The target is an acyl-ACP thioesterase from Phaeodactylibacter.

Target sequence: MVDTDLLYTQDYRVRAYEIDAQQRMTVPALSRLMQEAALQNVIQIGMSYWDLEPHHISWVLTRQQIEVKRLPDLNEPIRIHTYPAGFLRAFALRDFWVETQEGEPIAQSASTWLLMDTRTRRMANPPDFVLAFNERMPPREQCLPRISGQLEKLKATDYQEDYTVHWHDLDFNQHLNNTLYIQWMLDPVPAAVLAERQLAFLDIEYRAEGQLADALQSEVQEIEPGAYCHRIFRPADGKVLANAYTRWQY

Starting minibinder: PLSFDEYLELLMQYASSDNHYLVEPIVEFVEKNPNVSSDDIEKIFSKAFEILNGGADPDDLFDLLEELE

Here is the predicted structure of the unmutated complex.
């Protein structure tokens, strides 16, 4: 585990509403657990929504990788850790680890965030009180590798589903919840794959915010056996909202 | 001529909820390539601003960054 006093740890049990028909935690649910742990961590250390609101800034997730060794079962006790993992200029890094209570690895995730000015909707530099946390963050060599590189662009559509953004799909910033992007990206994957394989790796890039009443398309291309490119697309203005890559095992 | 930090600050003034994805690859590139020339910095940011004005595809920036590595 990393050397920092900014570490957040929570014991957790997989809930009945977090599983699929196979009684395994879903990847969208795992991403929701990670987002909640991140929220609790920033509340604890003083970088929450309420700490940032007077400065007219808010956190925006831009990129996340999730590596899964195995998905936990219904009611399985697990432990999640999260910590801020440094800065790359204006971008903030955050890592997640998920393990059994005995310390056996379940999943890990690296993520990249930025601050958005809530009045202008433009990218903001972190203020000094945010940057000051960098001295307390773990040494770079103890953190997960920083995400880098561009995702492969979807070139053909093998599977597709259509969505409309409804009120209950919004987060407290009134935009489509980031974990619903993951859910909607995975839905068009064939049911046989969803039932018989386990997602081993997800890499998602968030490019634009979904808004209430948006009509969106989730498009999937199989680029090789067990590997897919994903896109969330808004036909009305031709905008890509998010891209992803997934690799599946078994 | 502007420094990398001055160009980045300028670009961030135009980086919004719909185009912030252009910024991170530039920062990653300079982190990996600390000796990048001022001519190449100008090429990178000129392409980024061209994309923001609707004059180029975002892939043109990504291709340029890959070429310069």
């Amino acid at each position: 585990m990393v050397d920092t006093d900014l570490l957040y740890t929570q014991d957790y049990r997989v809930r009945a509403y977090e599983i699929d028909a196979q009684q395994r935690m879903t990847v969208p649910a795992l991403s929701r657990l990670m987002q909640e742990a991140a929220l609790q961590n920033v509340i604890q250390i003083g970088m929450s929504y309420w700490d940032l609101e007077p400065h007219h800034i808010s956190w925006v997730l831009t990129r996340q990788q999730i590596e899964v060794k195995r998905l936990p079962d219904l009611n399985e006790p697990i432990r999640i850790h999260t910590y801020p993992a440094g800065f790359l200029r204006a971008f903030a890094l955050r890592d997640f680890w998920v393990e059994t209570q005995e310390g056996e690895p379940i999943a890990q995730s690296a993520s990249t965030w930025l601050l958005m000015d809530t009045r202008t909707r433009r990218m903001a530099n972190p203020p000094d009180f945010v940057l000051a946390f960098n001295e307390r963050m773990p040494p770079r060599e103890q953190c997960l590798p920083r995400i880098s590189g561009q995702l492969e662009k979807l070139k053909a559509t093998d599977y597709q589903e259509d969505y409309t953004v409804h009120w209950h799909d919004l987060d407290f910033n009134q935009h489509l919840n980031n974990t619903l992007y993951i859910q909607w990206m995975l839905d068009p994957v064939p049911a046989a794959v969803l039932a018989e394989r386990q997602l081993a790796f997800l890499d998602i890039e968030y490019r634009a915010e979904g808004q209430l009443a948006d009509a969106l398309q989730s498009e999937v291309q199989e680029i090789e056996p067990g590997a897919y490119c994903h896109r969330i697309f808004r036909p009305a203005d031709g905008k890509v909202l998010a891209n992803a890559y997934t690799r599946w095992q078994y | 001529p502007l420094s990398f930090d001055e160009y980045l600050e300028l670009l961030m003034q135009y980086a919004s909820s719909d185009n912030h994805y252009l910024v991170e690859p530039i920062v990653e590139f300079v982190e990996k390539n600390p000796n990048v020339s001022s001519d190449d910095i100008e090429k990178i940011f000129s392409k980024a601003f061209e994309i923001l004005n609707g004059g180029a595809d975002p892939d043109d920036l990504f291709d340029l960054l890959e070429e310069l590595e």

All structures and outcomes here are computed, with each change judged from a predicted interface rather than measured.

The first trial changes the binder's glutamine 13 to arginine, valine 23 to alanine, valine 27 to leucine and glutamate 28 to aspartate. Both valines rest on target Phe91, while Gln13 and Glu28 hydrogen-bond to target Arg122 and Gly149. When modelled, these mutations hurt binding badly, so the starting design remains the current lead. Asp28 gains a salt bridge to target Arg146, but Ala23 loses target Met123, possibly loosening the hydrophobic packing.

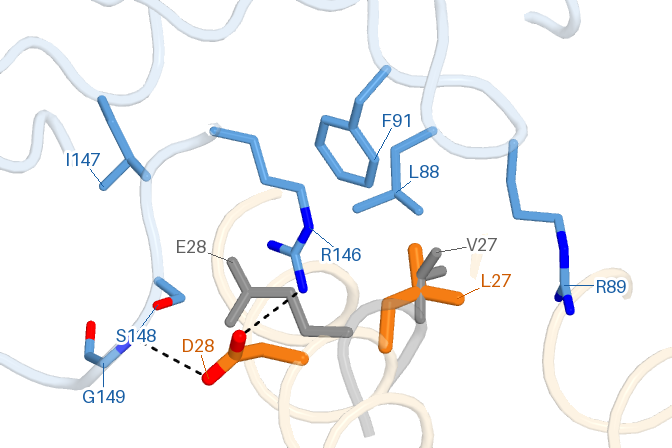
Glutamate 28 to aspartate and valine 27 to leucine, with old side chains gray, new ones orange, and target residues including Phe91 and Arg146 blue. In every panel, a dashed line is a polar contact in that particular model; the text follows the consensus of the predictions, so the two can differ.

Trial 2 changes phenylalanine 4 to leucine, leucine 8 to valine, tyrosine 14 to phenylalanine and glutamate 24 to aspartate. Binder Phe4 and Leu8 lie against target Arg89, and Glu24 against target Phe91 and Thr112. The predicted call: reduced binding. Leu4 only grazes target Arg89, Val8 has no lasting contact, and Asp24 loses target Thr112. Shortening several side chains together probably leaves gaps.

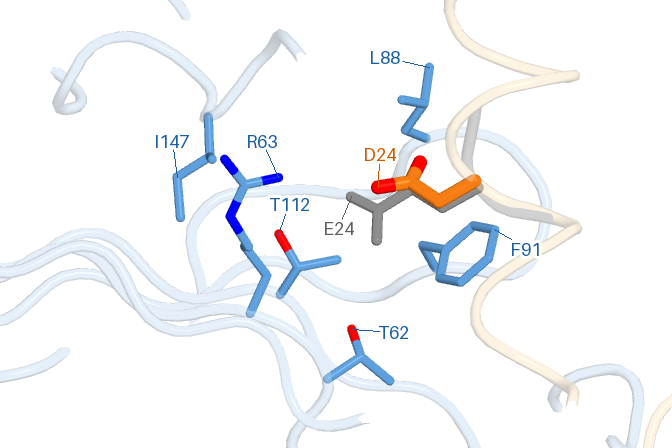
Glutamate 24 to aspartate, beside target Phe91 and Thr112.

Next come leucine 8 to valine, alanine 15 to glutamate, tyrosine 21 to alanine and glutamate 28 to arginine. The original residues contact target Arg89, Met123, Arg207 and Ser148, respectively. In this binder, the set leaves predicted binding about the same and is not kept. Arg28 reaches target Leu88, Thr112 and Ile147, hydrogen-bonding to the latter two, which may offset the contact lost at position 8.

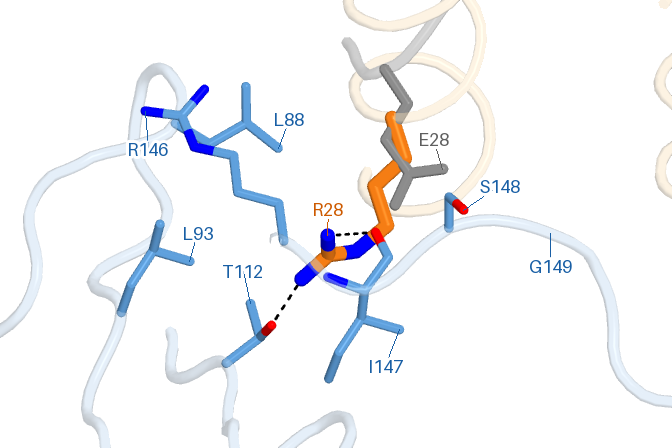
Glutamate 28 to arginine, among target Leu88, Thr112 and Ile147.

Trial 4 changes serine 16 to tryptophan, histidine 20 to leucine, glutamate 31 to tryptophan and phenylalanine 62 to leucine. Binder His20 sits on the target's strand residues Thr62 and Leu114, while Ser16 only skims the surface. So, variant versus current lead: the variant is predicted to bind far more weakly. Leu20 trades target Thr62 for Met123, and binder Ala15 loses its backbone hydrogen bond to that methionine, suggesting a disturbed binder loop.

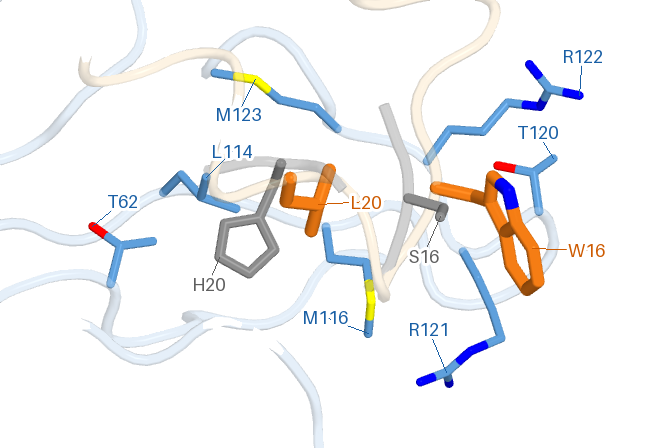
Histidine 20 to leucine and serine 16 to tryptophan, near target Thr62, Leu114 and Met123.

Trial 5 combines aspartate 5 to tryptophan, methionine 12 to leucine, serine 17 to histidine and glutamate 28 to leucine. Binder Asp5 forms a salt bridge with target Arg89, and Met12 spans target Ala90, Met123 and Asn125. Of the two designs, the better predicted binder is the current lead, by far. Trp5 touches the arginine without pairing with its charge, and Leu12 retains only target Met123. Both losses could contribute.

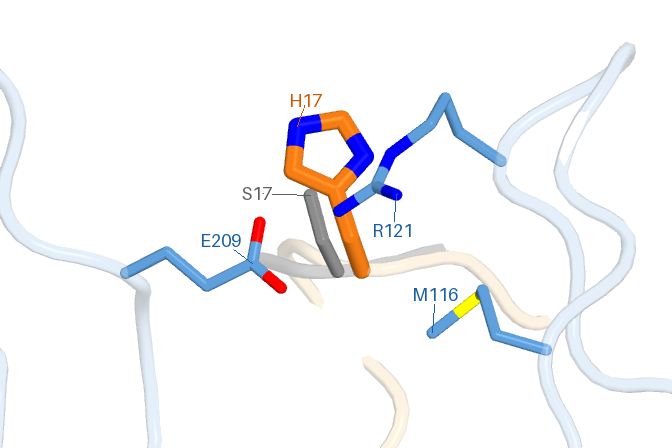
Serine 17 to histidine, beside target Met116 and Arg121.

Trial 6 changes methionine 12 to tryptophan, tyrosine 14 to glutamine and phenylalanine 62 to asparagine. Binder Met12 nestles against target Met123, and Phe62 against target Gln150. Evaluated in the model, the combination hurts binding. Trp12 adds target Phe91 and Ala124 as neighbors, while binder Val27 loses its hold on that phenylalanine. The large indole may crowd the existing packing.

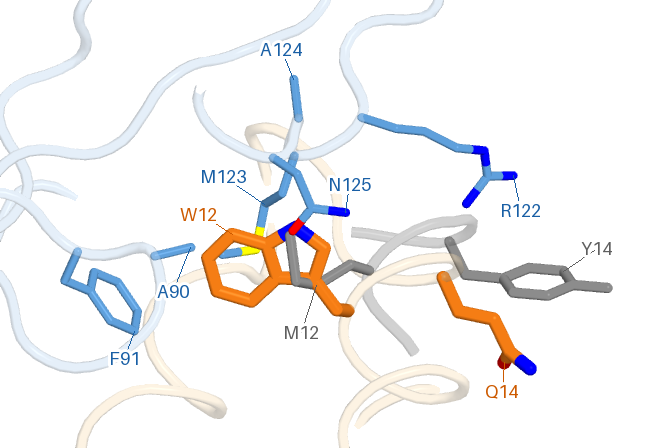
Methionine 12 to tryptophan and tyrosine 14 to glutamine, near target Phe91, Arg122 and Met123.

Next are leucine 8 to alanine, aspartate 18 to asparagine and glutamate 24 to aspartate. Binder Leu8 and Glu24 touch target Arg89 and Phe91, and Asp18 pairs with target Lys239. The predicted call: greatly reduced binding. The model cannot place this variant reliably, so its contacts are unknown. Removing a charge while shortening two packing residues is a plausible cause.

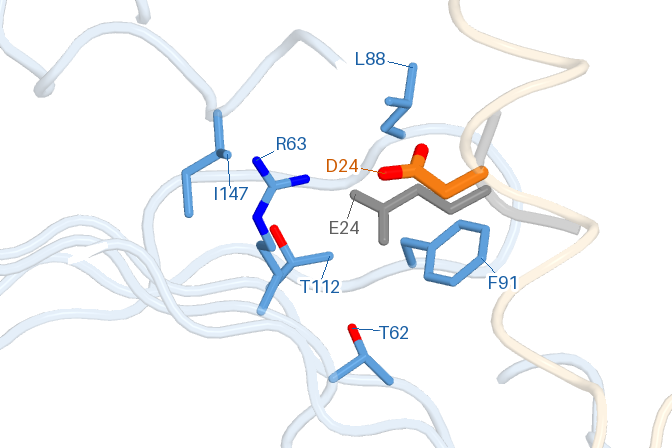
Glutamate 24 to aspartate, with target Thr62, Phe91 and Thr112.

Trial 8 changes aspartate 18 to serine, tyrosine 21 to glutamine, aspartate 59 to arginine and phenylalanine 62 to aspartate. The original aspartates pair with target Lys239 and Lys153, and the rings lie on target Arg207 and Gln150. In this binder, the mutations sharply reduce predicted binding. No dependable arrangement emerges, perhaps because both lysines lose their acidic partners.

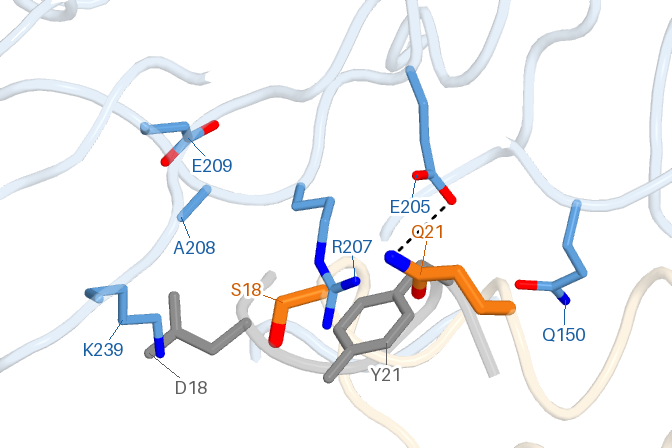
Aspartate 18 to serine and tyrosine 21 to glutamine, near target Arg207 and Lys239.

Trial 9 brings leucine 8 to methionine, aspartate 18 to glutamate, valine 27 to methionine and phenylalanine 62 to arginine. Their existing target partners include Arg89, Lys239, Phe91 and Gln150, respectively. Against the current lead, the variant is expected to bind more weakly. Those partners remain, but binder Met12, Gln13 and Val23 lose contacts along the target's Arg122 to Asn125 loop. The longer side chains may shift the binder.

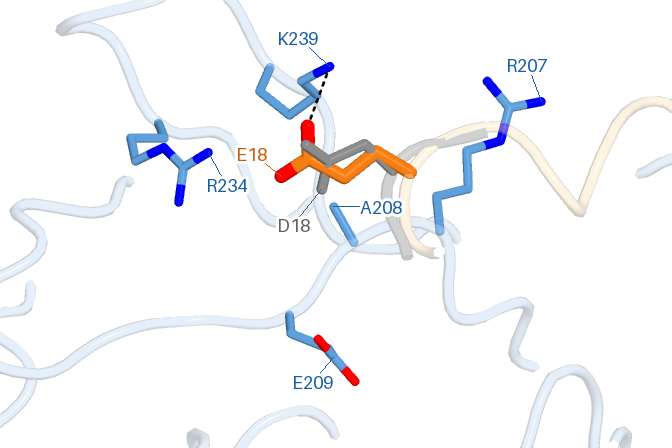
Aspartate 18 to glutamate, beside target Arg234 and Lys239.

Trial 10 changes methionine 12 to tryptophan, serine 16 to glutamine, valine 23 to isoleucine and glutamate 31 to aspartate. Binder Met12 and Val23 share target Met123, and Glu31 touches target Leu88. Of the two designs, the current lead is the better predicted binder. Asp31 gains a salt bridge to target Arg146, but binder Ala15 loses target Met123. Extra bulk around that methionine may outweigh the gain.

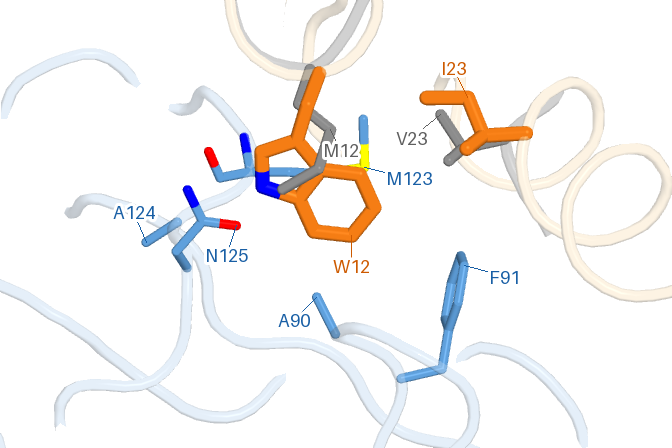
Methionine 12 to tryptophan and valine 23 to isoleucine, around target Phe91 and Met123.

Then come glutamate 9 to glutamine, methionine 12 to lysine, alanine 15 to glutamate and valine 27 to leucine. Binder Glu9 hydrogen-bonds to target Asn125, Met12 and Ala15 touch target Met123, and Val27 meets target Phe91. When modelled, these mutations hurt binding severely. The binder's placement becomes uncertain, and a charged lysine on a largely hydrophobic patch is one suspect.

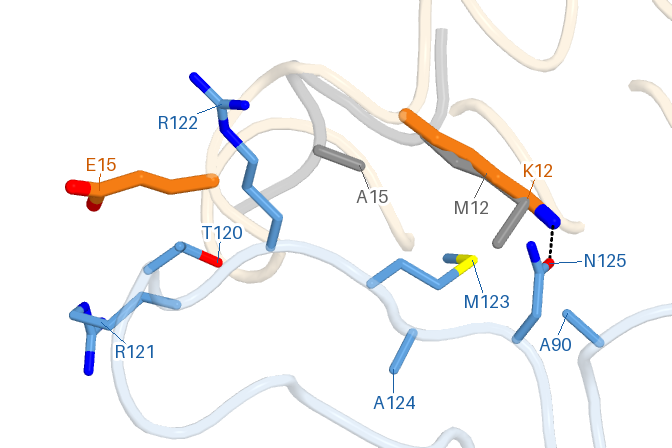
Methionine 12 to lysine and alanine 15 to glutamate, near target Ala90 and Met123.

Trial 12 changes glutamate 9 to glutamine, leucine 11 to phenylalanine and proline 58 to glutamate. Only Glu9 has a steady partner, target Asn125. The predicted call: enhanced binding, and all three mutations enter the current lead. Gln9 keeps the hydrogen bond, Phe11 stays off the interface, and Glu58 forms salt bridges with target Lys153 and Arg207. That charge pairing is the likeliest explanation, although it is not tested alone.

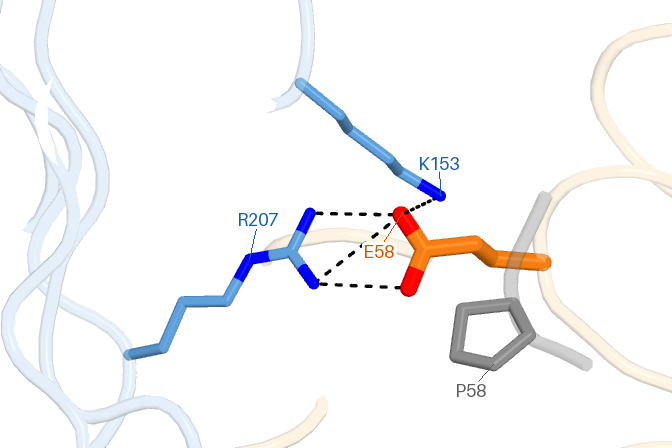
Proline 58 to glutamate, with target Lys153 and Arg207.

Trial 13 changes glutamine 9 to histidine, histidine 20 to glutamate and aspartate 59 to tyrosine. Binder His20 now touches target Thr62, Phe91 and Leu114 and hydrogen-bonds to the backbone of target Tyr206, while Asp59 pairs with target Lys153. In this binder, the set greatly reduces predicted binding. There is no trustworthy structure to inspect, but placing an acid among hydrophobic residues and removing a salt bridge could both be costly.

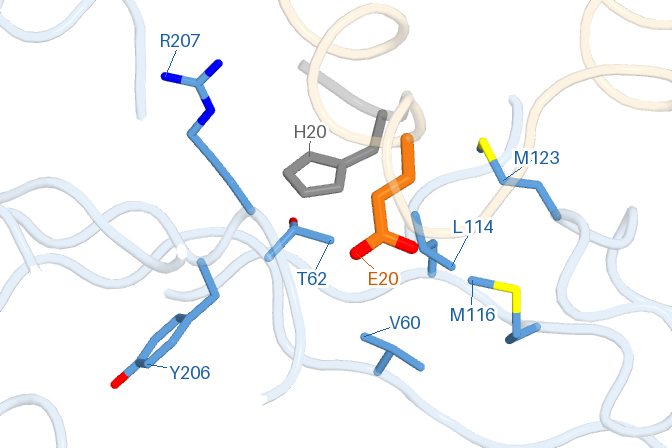
Histidine 20 to glutamate, among target Thr62, Leu114 and Tyr206.

Trial 14 combines tyrosine 14 to arginine, glutamate 24 to leucine, valine 30 to tyrosine and glutamate 31 to aspartate. Binder Glu24 lies on target Phe91, Glu31 brushes target Leu88 and Arg146, and the others have no regular partner. So, variant versus current lead: the variant is predicted to bind tighter, and all four mutations carry forward. Leu24 gives target Phe91 a nonpolar neighbor, Tyr30 reaches target Arg89, and Asp31 forms a salt bridge with target Arg146. Any of these could contribute.

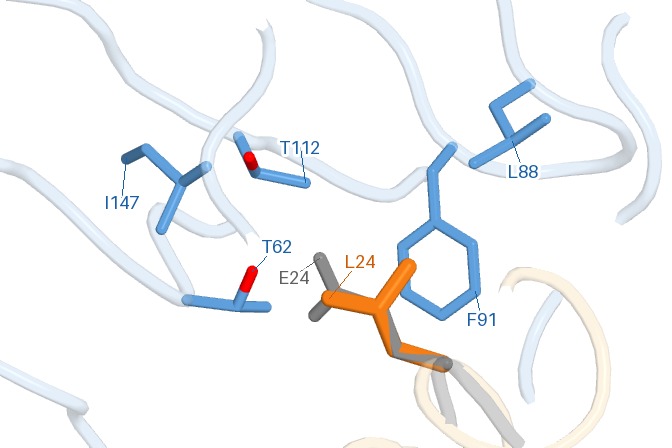
Glutamate 24 to leucine, beside target Leu88, Phe91 and Thr112.

Next are glutamine 9 to glutamate, tyrosine 21 to phenylalanine, valine 23 to alanine and tyrosine 30 to valine. Their target partners include Asn125, Arg207, Phe91 and Arg89, respectively. Of the two designs, the better predicted binder is the current lead. Most contacts survive, but Val30 scarcely reaches target Arg89. That loss, or the smaller surface of Ala23, may be responsible.

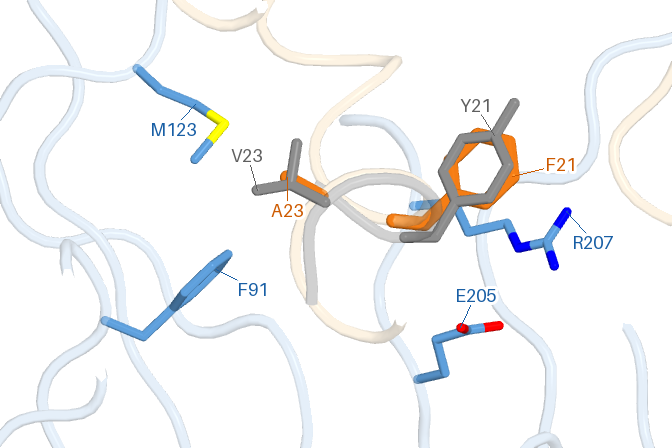
Valine 23 to alanine and tyrosine 21 to phenylalanine, near target Phe91, Met123 and Arg207.

Trial 16 changes phenylalanine 4 to arginine, serine 17 to alanine and leucine 24 to histidine. Binder Phe4 and Leu24 rest on target Arg89 and Phe91, and Ser17 hydrogen-bonds to target Arg121. In the model, the set neither clearly helps nor hurts binding and is not kept. Ala17 preserves the backbone pairing and His24 still meets the ring. Arg4 brings like charge near target Arg89, which loses binder Leu8 and Tyr30, so the contacts do not readily explain the tie.

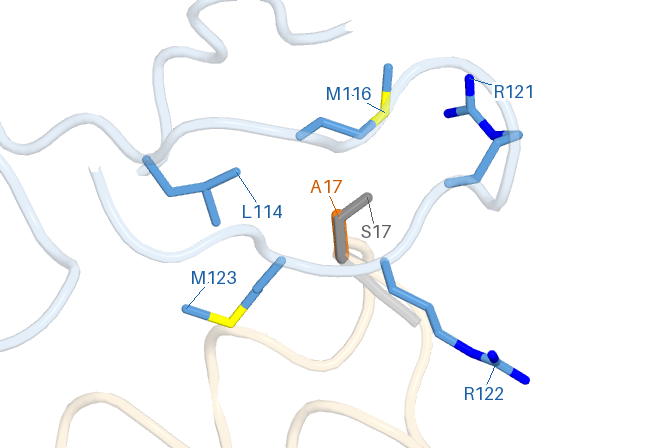
Serine 17 to alanine, beside target Met116, Arg121 and Arg122.

Trial 17 changes glutamine 9 to serine, aspartate 31 to methionine, lysine 32 to serine and glutamate 58 to tyrosine. Binder Asp31 pairs with target Arg146, and Glu58 with target Lys153 and Arg207. The predicted call: much weaker binding. The variant finds no reliable position, plausibly because neutral replacements cannot sustain those salt bridges.

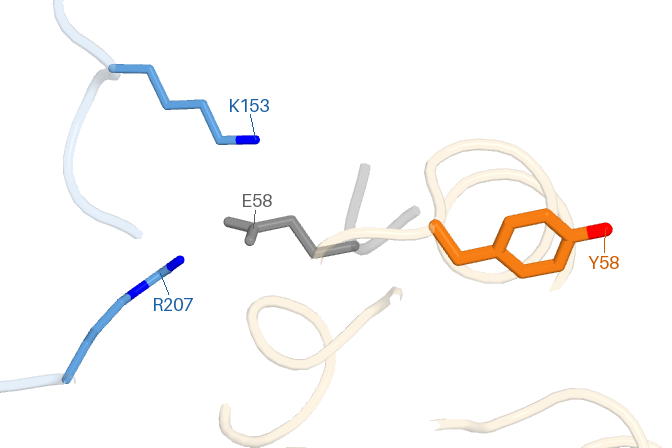
Glutamate 58 to tyrosine, overlaid on the current lead's pose, with target Lys153 and Arg207.

The best design is the trial 14 variant, which also carries the three mutations from trial 12 and is predicted to bind far better than the start, with a confidently modelled interface.

Final sequence: PLSFDEYLQLFMQRASSDNHYLVLPIVEFYDKNPNVSSDDIEKIFSKAFEILNGGADEDDLFDLLEELE

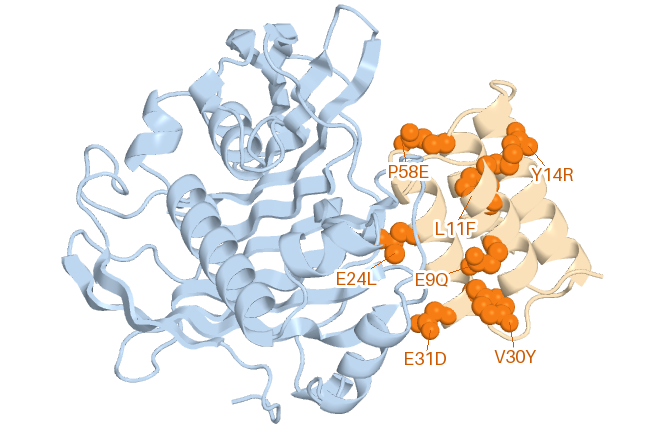
The final complex, with the target pale blue, the binder pale orange and side chains that differ from the start as orange spheres.

The predictions favor a binder that covers the target's hydrophobic patch with moderately sized nonpolar side chains. Binder Met12, Val23, Leu24 and Val27 do this across target Leu88, Ala90, Phe91 and Met123. Beside them, binder His20 combines packing with a hydrogen bond, position 17 pairs its backbone with target Arg121, and Tyr30 lies against target Arg89.

Around that patch, the predictions favor acids facing the target's basic residues: Asp5 for target Arg89, Asp18 for target Lys239, Asp31 for target Arg146, and Glu58 and Asp59 for target Lys153, with Glu58 also reaching target Arg207. They disfavor variants that remove these charges, replace Met12 or His20, or shrink position 23 to alanine or 24 to aspartate. Because the mutations always come in groups, each of these preferences remains an inference.